Side-chain swaps in a minibinder against a SPOR domain-containing protein

Target, from a SPOR domain-containing protein of Hyphomicrobiaceae: MATFTVQQGKRYRATIRLGWLEALATNELIASKLQAAGFAQVHVSGSGATREAEARWPNADTTGEMPSQIAEIAEIIDA

Starting binder, 77 residues: DDEEERGPLGFLRRMRRAQEDFERRAREIEREGGLSEAEERRRLRAAARSFARRALGSDMEAAILRTIDAYFAHKAQ

The site on the target includes a hydrophobic patch (Phe4, Val6, Phe39, Trp57), a helical face (Ile30, Lys33, Leu34), and two stretches spanning Gly19 to Ala25 and Glu65 to Ile70. The binder covers it with an N-terminal loop and helix 1, with further contacts from helices 2 and 3. All structures and outcomes here are model predictions, not experimental measurements. Each mutant is built on the running best and compared with it.

(1) The mutant p.Arg13Glu/p.Phe51Gln ranks worse. In helix 1, Arg13 forms a salt bridge with target Glu65, which the like-charged Glu13 cannot keep. In helix 2, Phe51 rests on target Leu21 and Glu22, whereas Gln51 finds no lasting contact. Either loss could explain the result, and the starting design remains the running best.

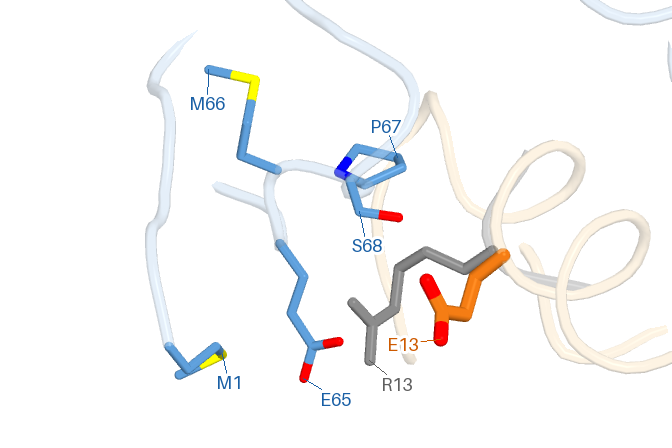
The p.Arg13Glu swap near target Glu65, Met66, Pro67 and Ser68, with the old side chain gray, the new one orange and target residues blue. Here and below, any dashes link polar atoms that lie close in one sampled model; the text goes by what most predictions agree on, which may be fewer bonds.

(2) With p.Gln19Arg/p.Lys75Arg, the modelled interface improves. Position 19 of helix 1 trades hydrogen bonds to the backbone of target Leu21 and Glu22 for a salt bridge with Glu22. Position 75 in helix 3 has no stable contact with either side chain, so the new charge pair is the likelier cause. Both swaps are carried forward.

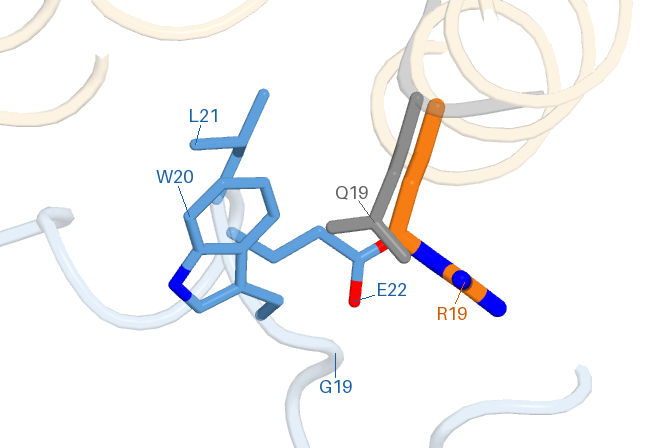
The p.Gln19Arg swap beside target Gly19, Trp20, Leu21 and Glu22.

(3) The pair p.Phe22Val/p.Leu56Pro is expected to hurt badly. Phe22 in helix 1 spans target Trp20 and Leu21, but the smaller valine reaches only Leu21. Proline gives up the packing of Leu56 against target Leu24 and Ala25, and may also distort helix 2.

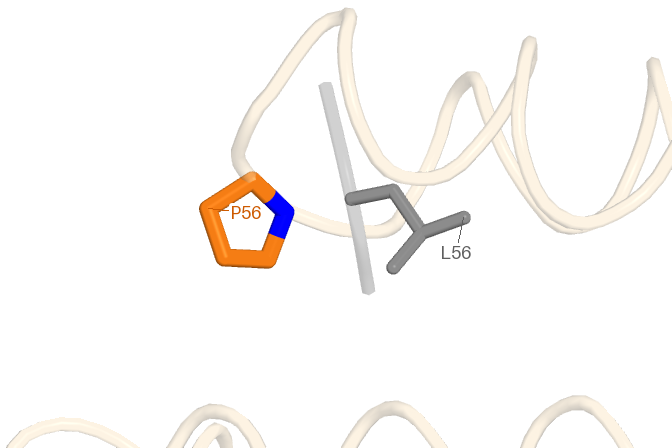
The p.Leu56Pro swap, with the old binder laid onto the new pose and no target residue near enough to draw.

(4) The mutant p.Phe22Trp/p.Leu56Val is far inferior by the score. Trp22 still meets target Trp20 and Leu21, while Val56 keeps target Ala25 but loses Leu24. Binder Ile64 also leaves target Leu21. These modest changes do not fully explain so large a drop, though the bulkier ring or the β-branched valine may fit poorly.

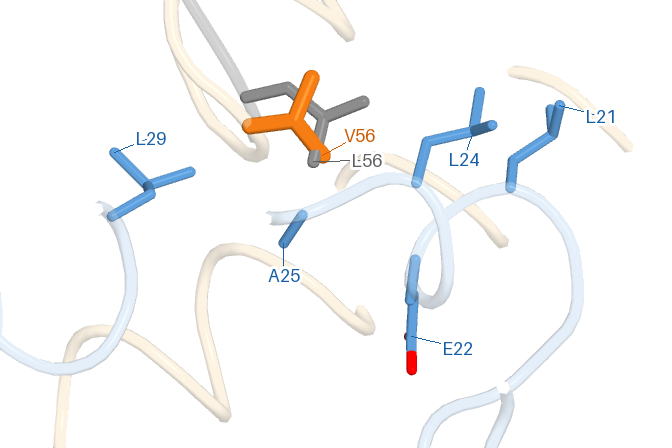
The p.Leu56Val swap near target Leu21, Leu24, Ala25 and Leu29.

(5) The combination p.Leu12Ser/p.Arg16Tyr ranks far worse, and the model cannot place the binder reliably. In the running best, Leu12 lies against target Ile16, Pro67, Gln69 and Ile70, while Arg16 makes a salt bridge with target Glu22 and a hydrogen bond to Ser68. Removing a hydrophobic anchor and a charge pair together probably leaves helix 1 with too little hold.

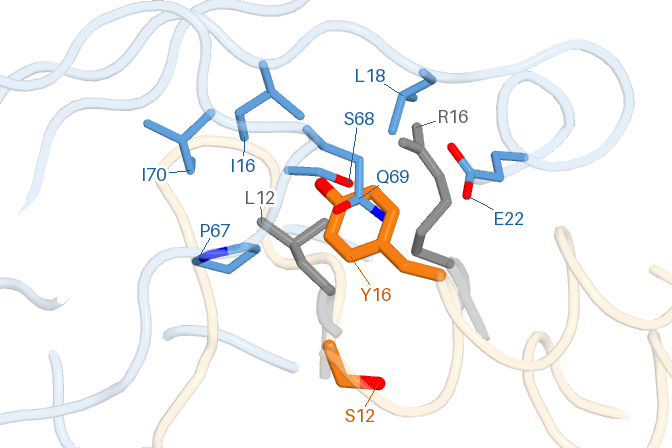
The p.Leu12Ser/p.Arg16Tyr mutant laid onto the earlier pose, near target Ile16, Glu22 and Pro67 to Ile70.

(6) The modelled interface deteriorates sharply with p.Phe11His/p.Phe22Tyr. Phe11 in helix 1 covers target Ile30, Lys33 and Leu34; the more polar histidine shifts to Lys33, Ala36 and Ala37, leaving both large aliphatic partners. Tyr22 keeps target Leu21 but not Trp20. Lost hydrophobic packing at either position is a plausible cause.

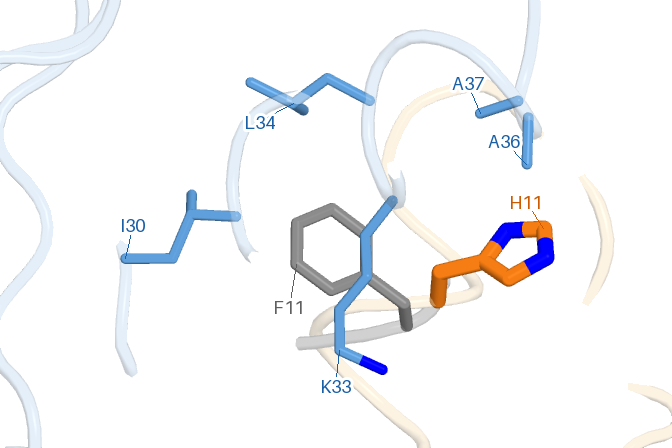
The p.Phe11His swap beside target Ile30, Lys33, Leu34, Ala36 and Ala37.

(7) The mutant p.Leu9Val/p.Phe22Gly is predicted to bind much worse, and its position on the target is uncertain. Leu9 reaches from the binder's loop to target Phe39, Pro67 and Ile70, a span that valine may be too short to cover. Glycine removes the ring that meets target Trp20 and Leu21, and tends to loosen helices.

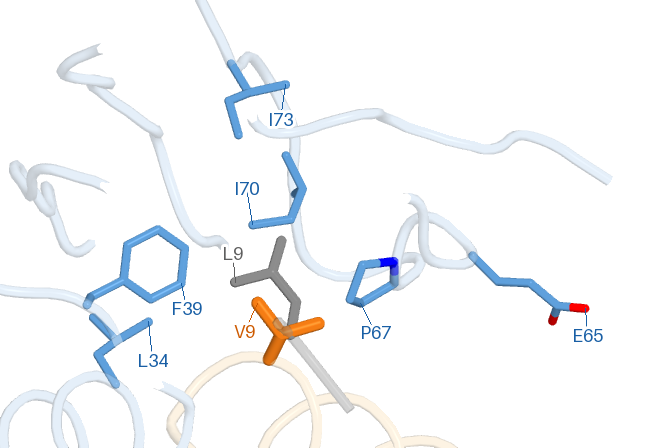
The p.Leu9Val swap laid onto the earlier pose, near target Leu34, Phe39, Pro67 and Ile70.

(8) The pair p.Arg19Phe/p.Asp21Glu is superior by the score. Phe19 gives up the salt bridge with target Glu22 but lies along the whole stretch of Gly19, Trp20, Leu21 and Glu22. Binder Arg16 keeps its own salt bridge to that glutamate and regains a backbone hydrogen bond to it. Binder position 21, in helix 1, makes no lasting contact before or after, which suggests that the gain comes from the ring covering hydrophobic surface. Both swaps enter the running best.

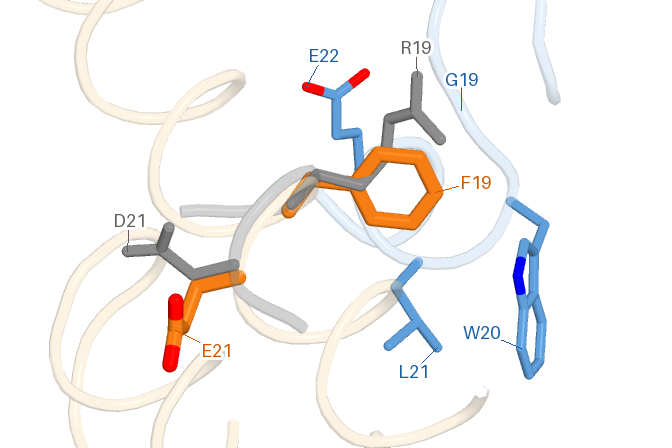
The p.Arg19Phe/p.Asp21Glu swaps with target Gly19, Trp20, Leu21 and Glu22.

(9) With p.Pro8Phe/p.Arg16Gln, the design ranks much worse. Loop residue Pro8 nestles against target Phe4, Val6, Phe39, Trp57 and Thr62; phenylalanine loses Phe4 and extends to Gly64 and Met66. Gln16 preserves the hydrogen bonds to target Glu22 and Ser68, but loses the salt bridge and the packing on Gln69. The missing charge, the loss of proline's rigidity, or both may be responsible.

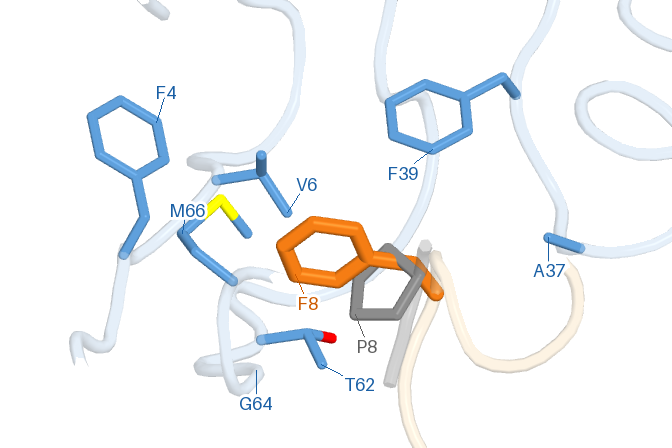
The p.Pro8Phe swap among target Phe4, Val6, Phe39, Thr62, Gly64 and Met66.

(10) The combination p.Thr67Val/p.Phe72Tyr is expected to help. In helix 3, Thr67 touches target Trp20, whereas valine, with a methyl in place of the hydroxyl, settles on target Leu21 and Leu24. Binder Leu56 and Ala70 also pack against Leu24, and binder Glu23 gains a hydrogen bond to Trp20, although binder Phe22, Phe51 and Met60 each lose a contact. Position 72 stays clear of the target, so a better match to the two leucines is the likelier explanation. This mutant becomes the running best.

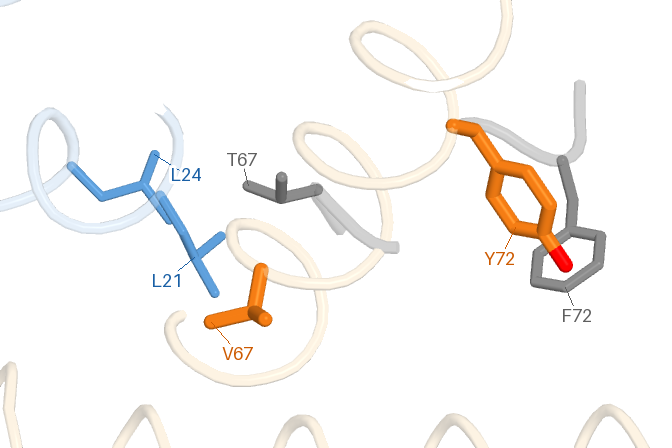
The p.Thr67Val/p.Phe72Tyr swaps with target Leu21 and Leu24, the old binder laid onto the new pose.

(11) The mutant p.Pro8Tyr/p.Met15Gln is far inferior by the score and yields no dependable pose. Tyrosine puts a large ring where compact Pro8 fits the target's hydrophobic patch. Glutamine makes position 15 of helix 1 polar, where methionine lies against target Glu22. Without a pose, the cause remains open.

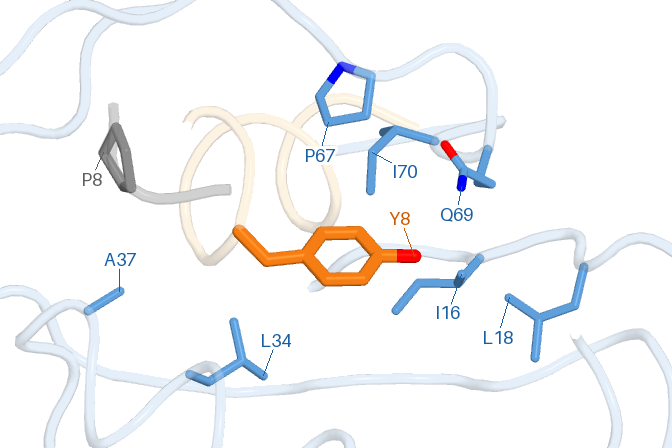
The p.Pro8Tyr swap laid onto the earlier pose, near target Leu34, Ala37, Pro67 and Ile70.

(12) Under p.Phe19Gln/p.Ile64Val, the modelled interface deteriorates greatly. Gln19 hydrogen-bonds to the backbone of target Trp20, Leu21 and Glu22, but lacks the ring's packing on Trp20. In helix 3, Val64 gains a contact with target Leu24, while binder Leu56 and Ala70 lose theirs. The new hydrogen bonds apparently do not repay the lost hydrophobic cover.

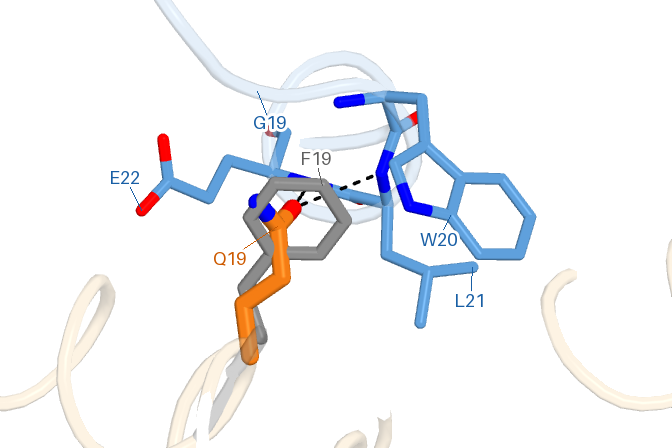
The p.Phe19Gln swap beside target Gly19, Trp20, Leu21 and Glu22.

(13) The pair p.Phe51Tyr/p.Ala55Glu is predicted to bind far worse. Phe51 sits on target Leu21, which tyrosine only grazes. Ala55 brushes target Leu29, but glutamate makes no stable contact, and neighbouring Leu56 loses target Ala25. The added bulk and polarity may push helix 2 away from this nonpolar surface.

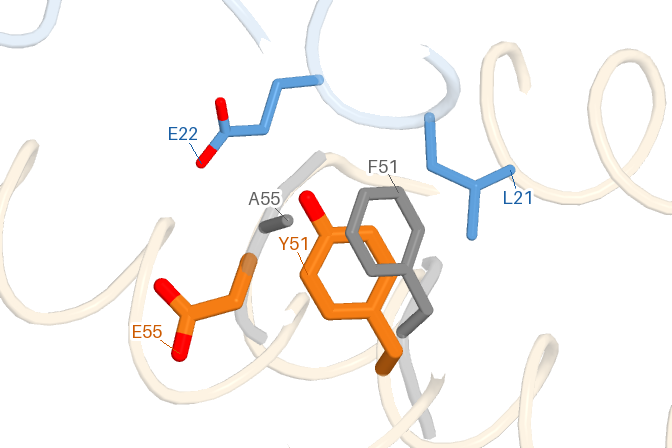
The p.Phe51Tyr/p.Ala55Glu swaps with target Leu21 and Glu22.

(14) The mutant p.Gly7Leu/p.Phe19Asn ranks worse. Loop position 7 is marginal either way, skimming target Gly64 as glycine and Ala37 as leucine. Asn19 retains only target Glu22 from the stretch that phenylalanine covers. A new salt bridge between binder Glu5 and target Lys33 does not appear to compensate.

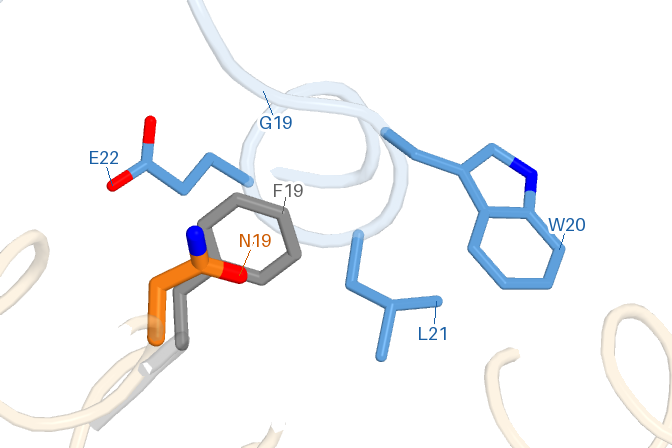
The p.Phe19Asn swap near target Gly19, Trp20, Leu21 and Glu22.

(15) The combination p.Val67Gln/p.Ala70Phe is expected to hurt severely. Gln67 touches target Trp20 as well as Leu21 and Leu24, but brings a polar amide to the leucines. Ala70 packs against Leu24, whereas Phe70 finds no lasting partner. Binder Glu23 and His74 both lose hydrogen bonds to Trp20, suggesting that the larger side chains disturb the fit of helix 3.

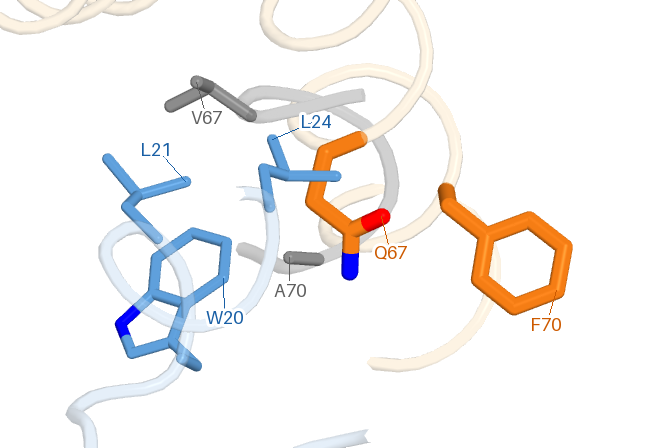
The p.Val67Gln/p.Ala70Phe swaps with target Trp20, Leu21 and Leu24, the old binder laid onto the new pose.

(16) With p.Phe11Gln/p.Ala55Arg, the design ranks far worse and has no trustworthy placement. Glutamine removes the ring that covers target Ile30, Lys33 and Leu34, and arginine adds a long, charged side chain near target Leu29. As in mutant 6, a more polar residue at position 11 accompanies a large drop, though neither mutant tests it alone.

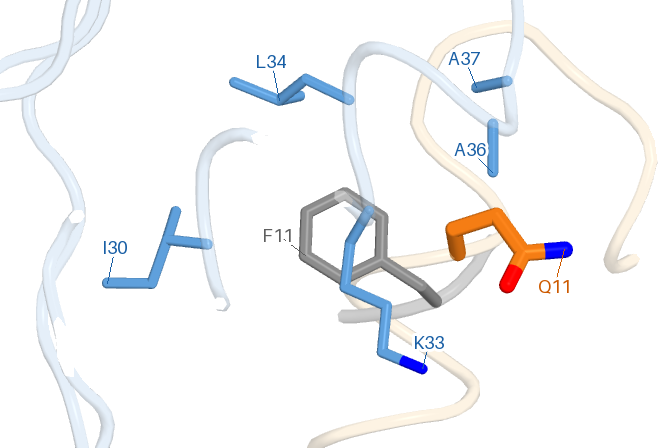
The p.Phe11Gln swap beside target Ile30, Lys33, Leu34, Ala36 and Ala37.

(17) The pair p.Arg13Leu/p.Phe19Asn is markedly inferior by the score. Leu13 still lies against target Glu65 and Pro67 but cannot form the salt bridge. Asn19 touches target Glu22 and hydrogen-bonds to the Leu21 backbone, leaving Trp20 without the ring. The drop exceeds that of mutant 14, which shares Asn19, suggesting that the charge of Arg13 matters.

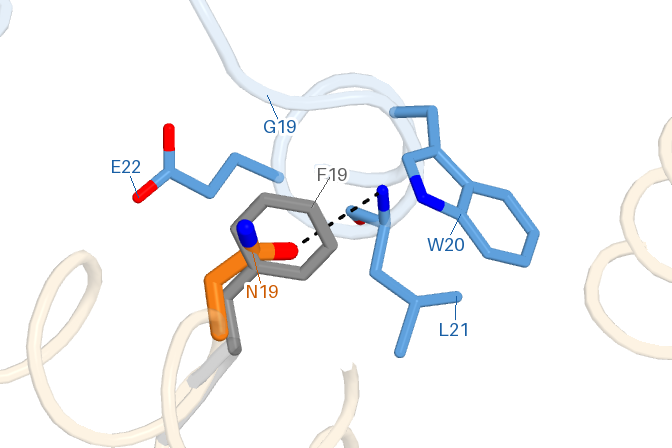
The p.Phe19Asn swap with target Gly19 to Glu22.

(18) The mutant p.Leu9Met/p.Met15His is predicted to bind much worse, with no reliable pose. Flexible methionine replaces the branched Leu9, which fits against target Phe4, Pro67 and Ile70. Histidine replaces the pliable, nonpolar Met15 next to target Glu22. The old contacts do not show which swap is responsible.

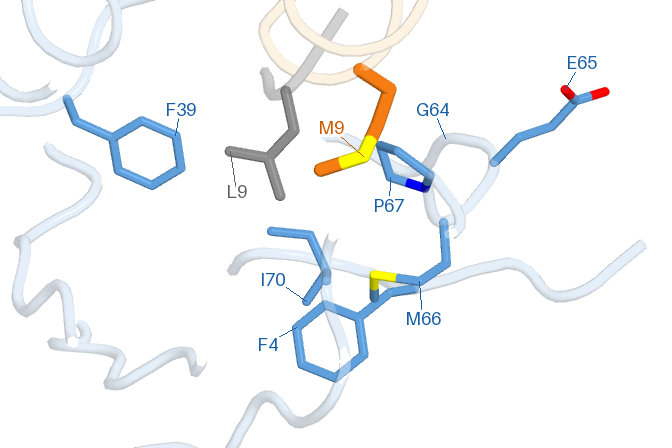
The p.Leu9Met swap near target Phe4, Phe39, Met66, Pro67 and Ile70.

The best design overall is mutant 10, which ranks far better than the start and has a confidently modelled interface. It carries p.Gln19Phe/p.Asp21Glu/p.Thr67Val/p.Phe72Tyr/p.Lys75Arg.

Final binder: DDEEERGPLGFLRRMRRAFEEFERRAREIEREGGLSEAEERRRLRAAARSFARRALGSDMEAAILRVIDAYYAHRAQ

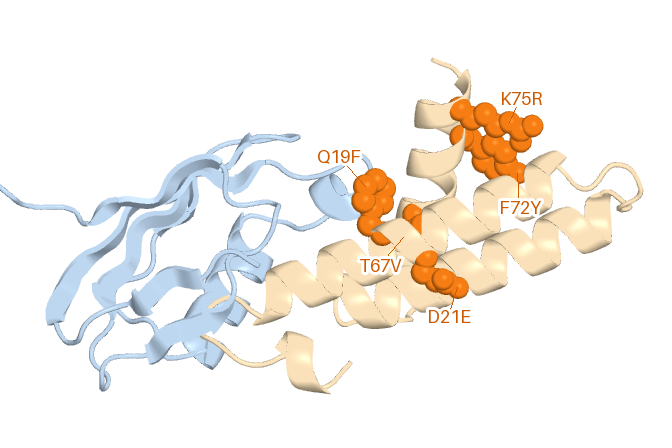
The final complex, with the target pale blue, the binder pale orange and the side chains that differ from the start as orange spheres.

Because every mutant combines two swaps, preferences at single positions are inferences. The predictions favor a largely hydrophobic interface, beginning with compact Pro8 on the target's aromatic patch, Leu9 and Leu12 against target Pro67 and Ile70, and Phe11 over target Ile30 and Leu34. They also favor positive charge at binder positions 13 and 16, paired with target Glu65 and Glu22, with nonpolar Met15 alongside.

Around target Trp20, Leu21 and Leu24, the predictions favor phenylalanine at binder positions 19, 22 and 51, leucine at 56, and small nonpolar residues at 67 and 70, with binder Glu23 and His74 hydrogen-bonding to Trp20. They disfavor removing either arginine's charge, shortening the hydrophobic anchors or making them polar, and adding bulk at binder positions 8, 55 or 70.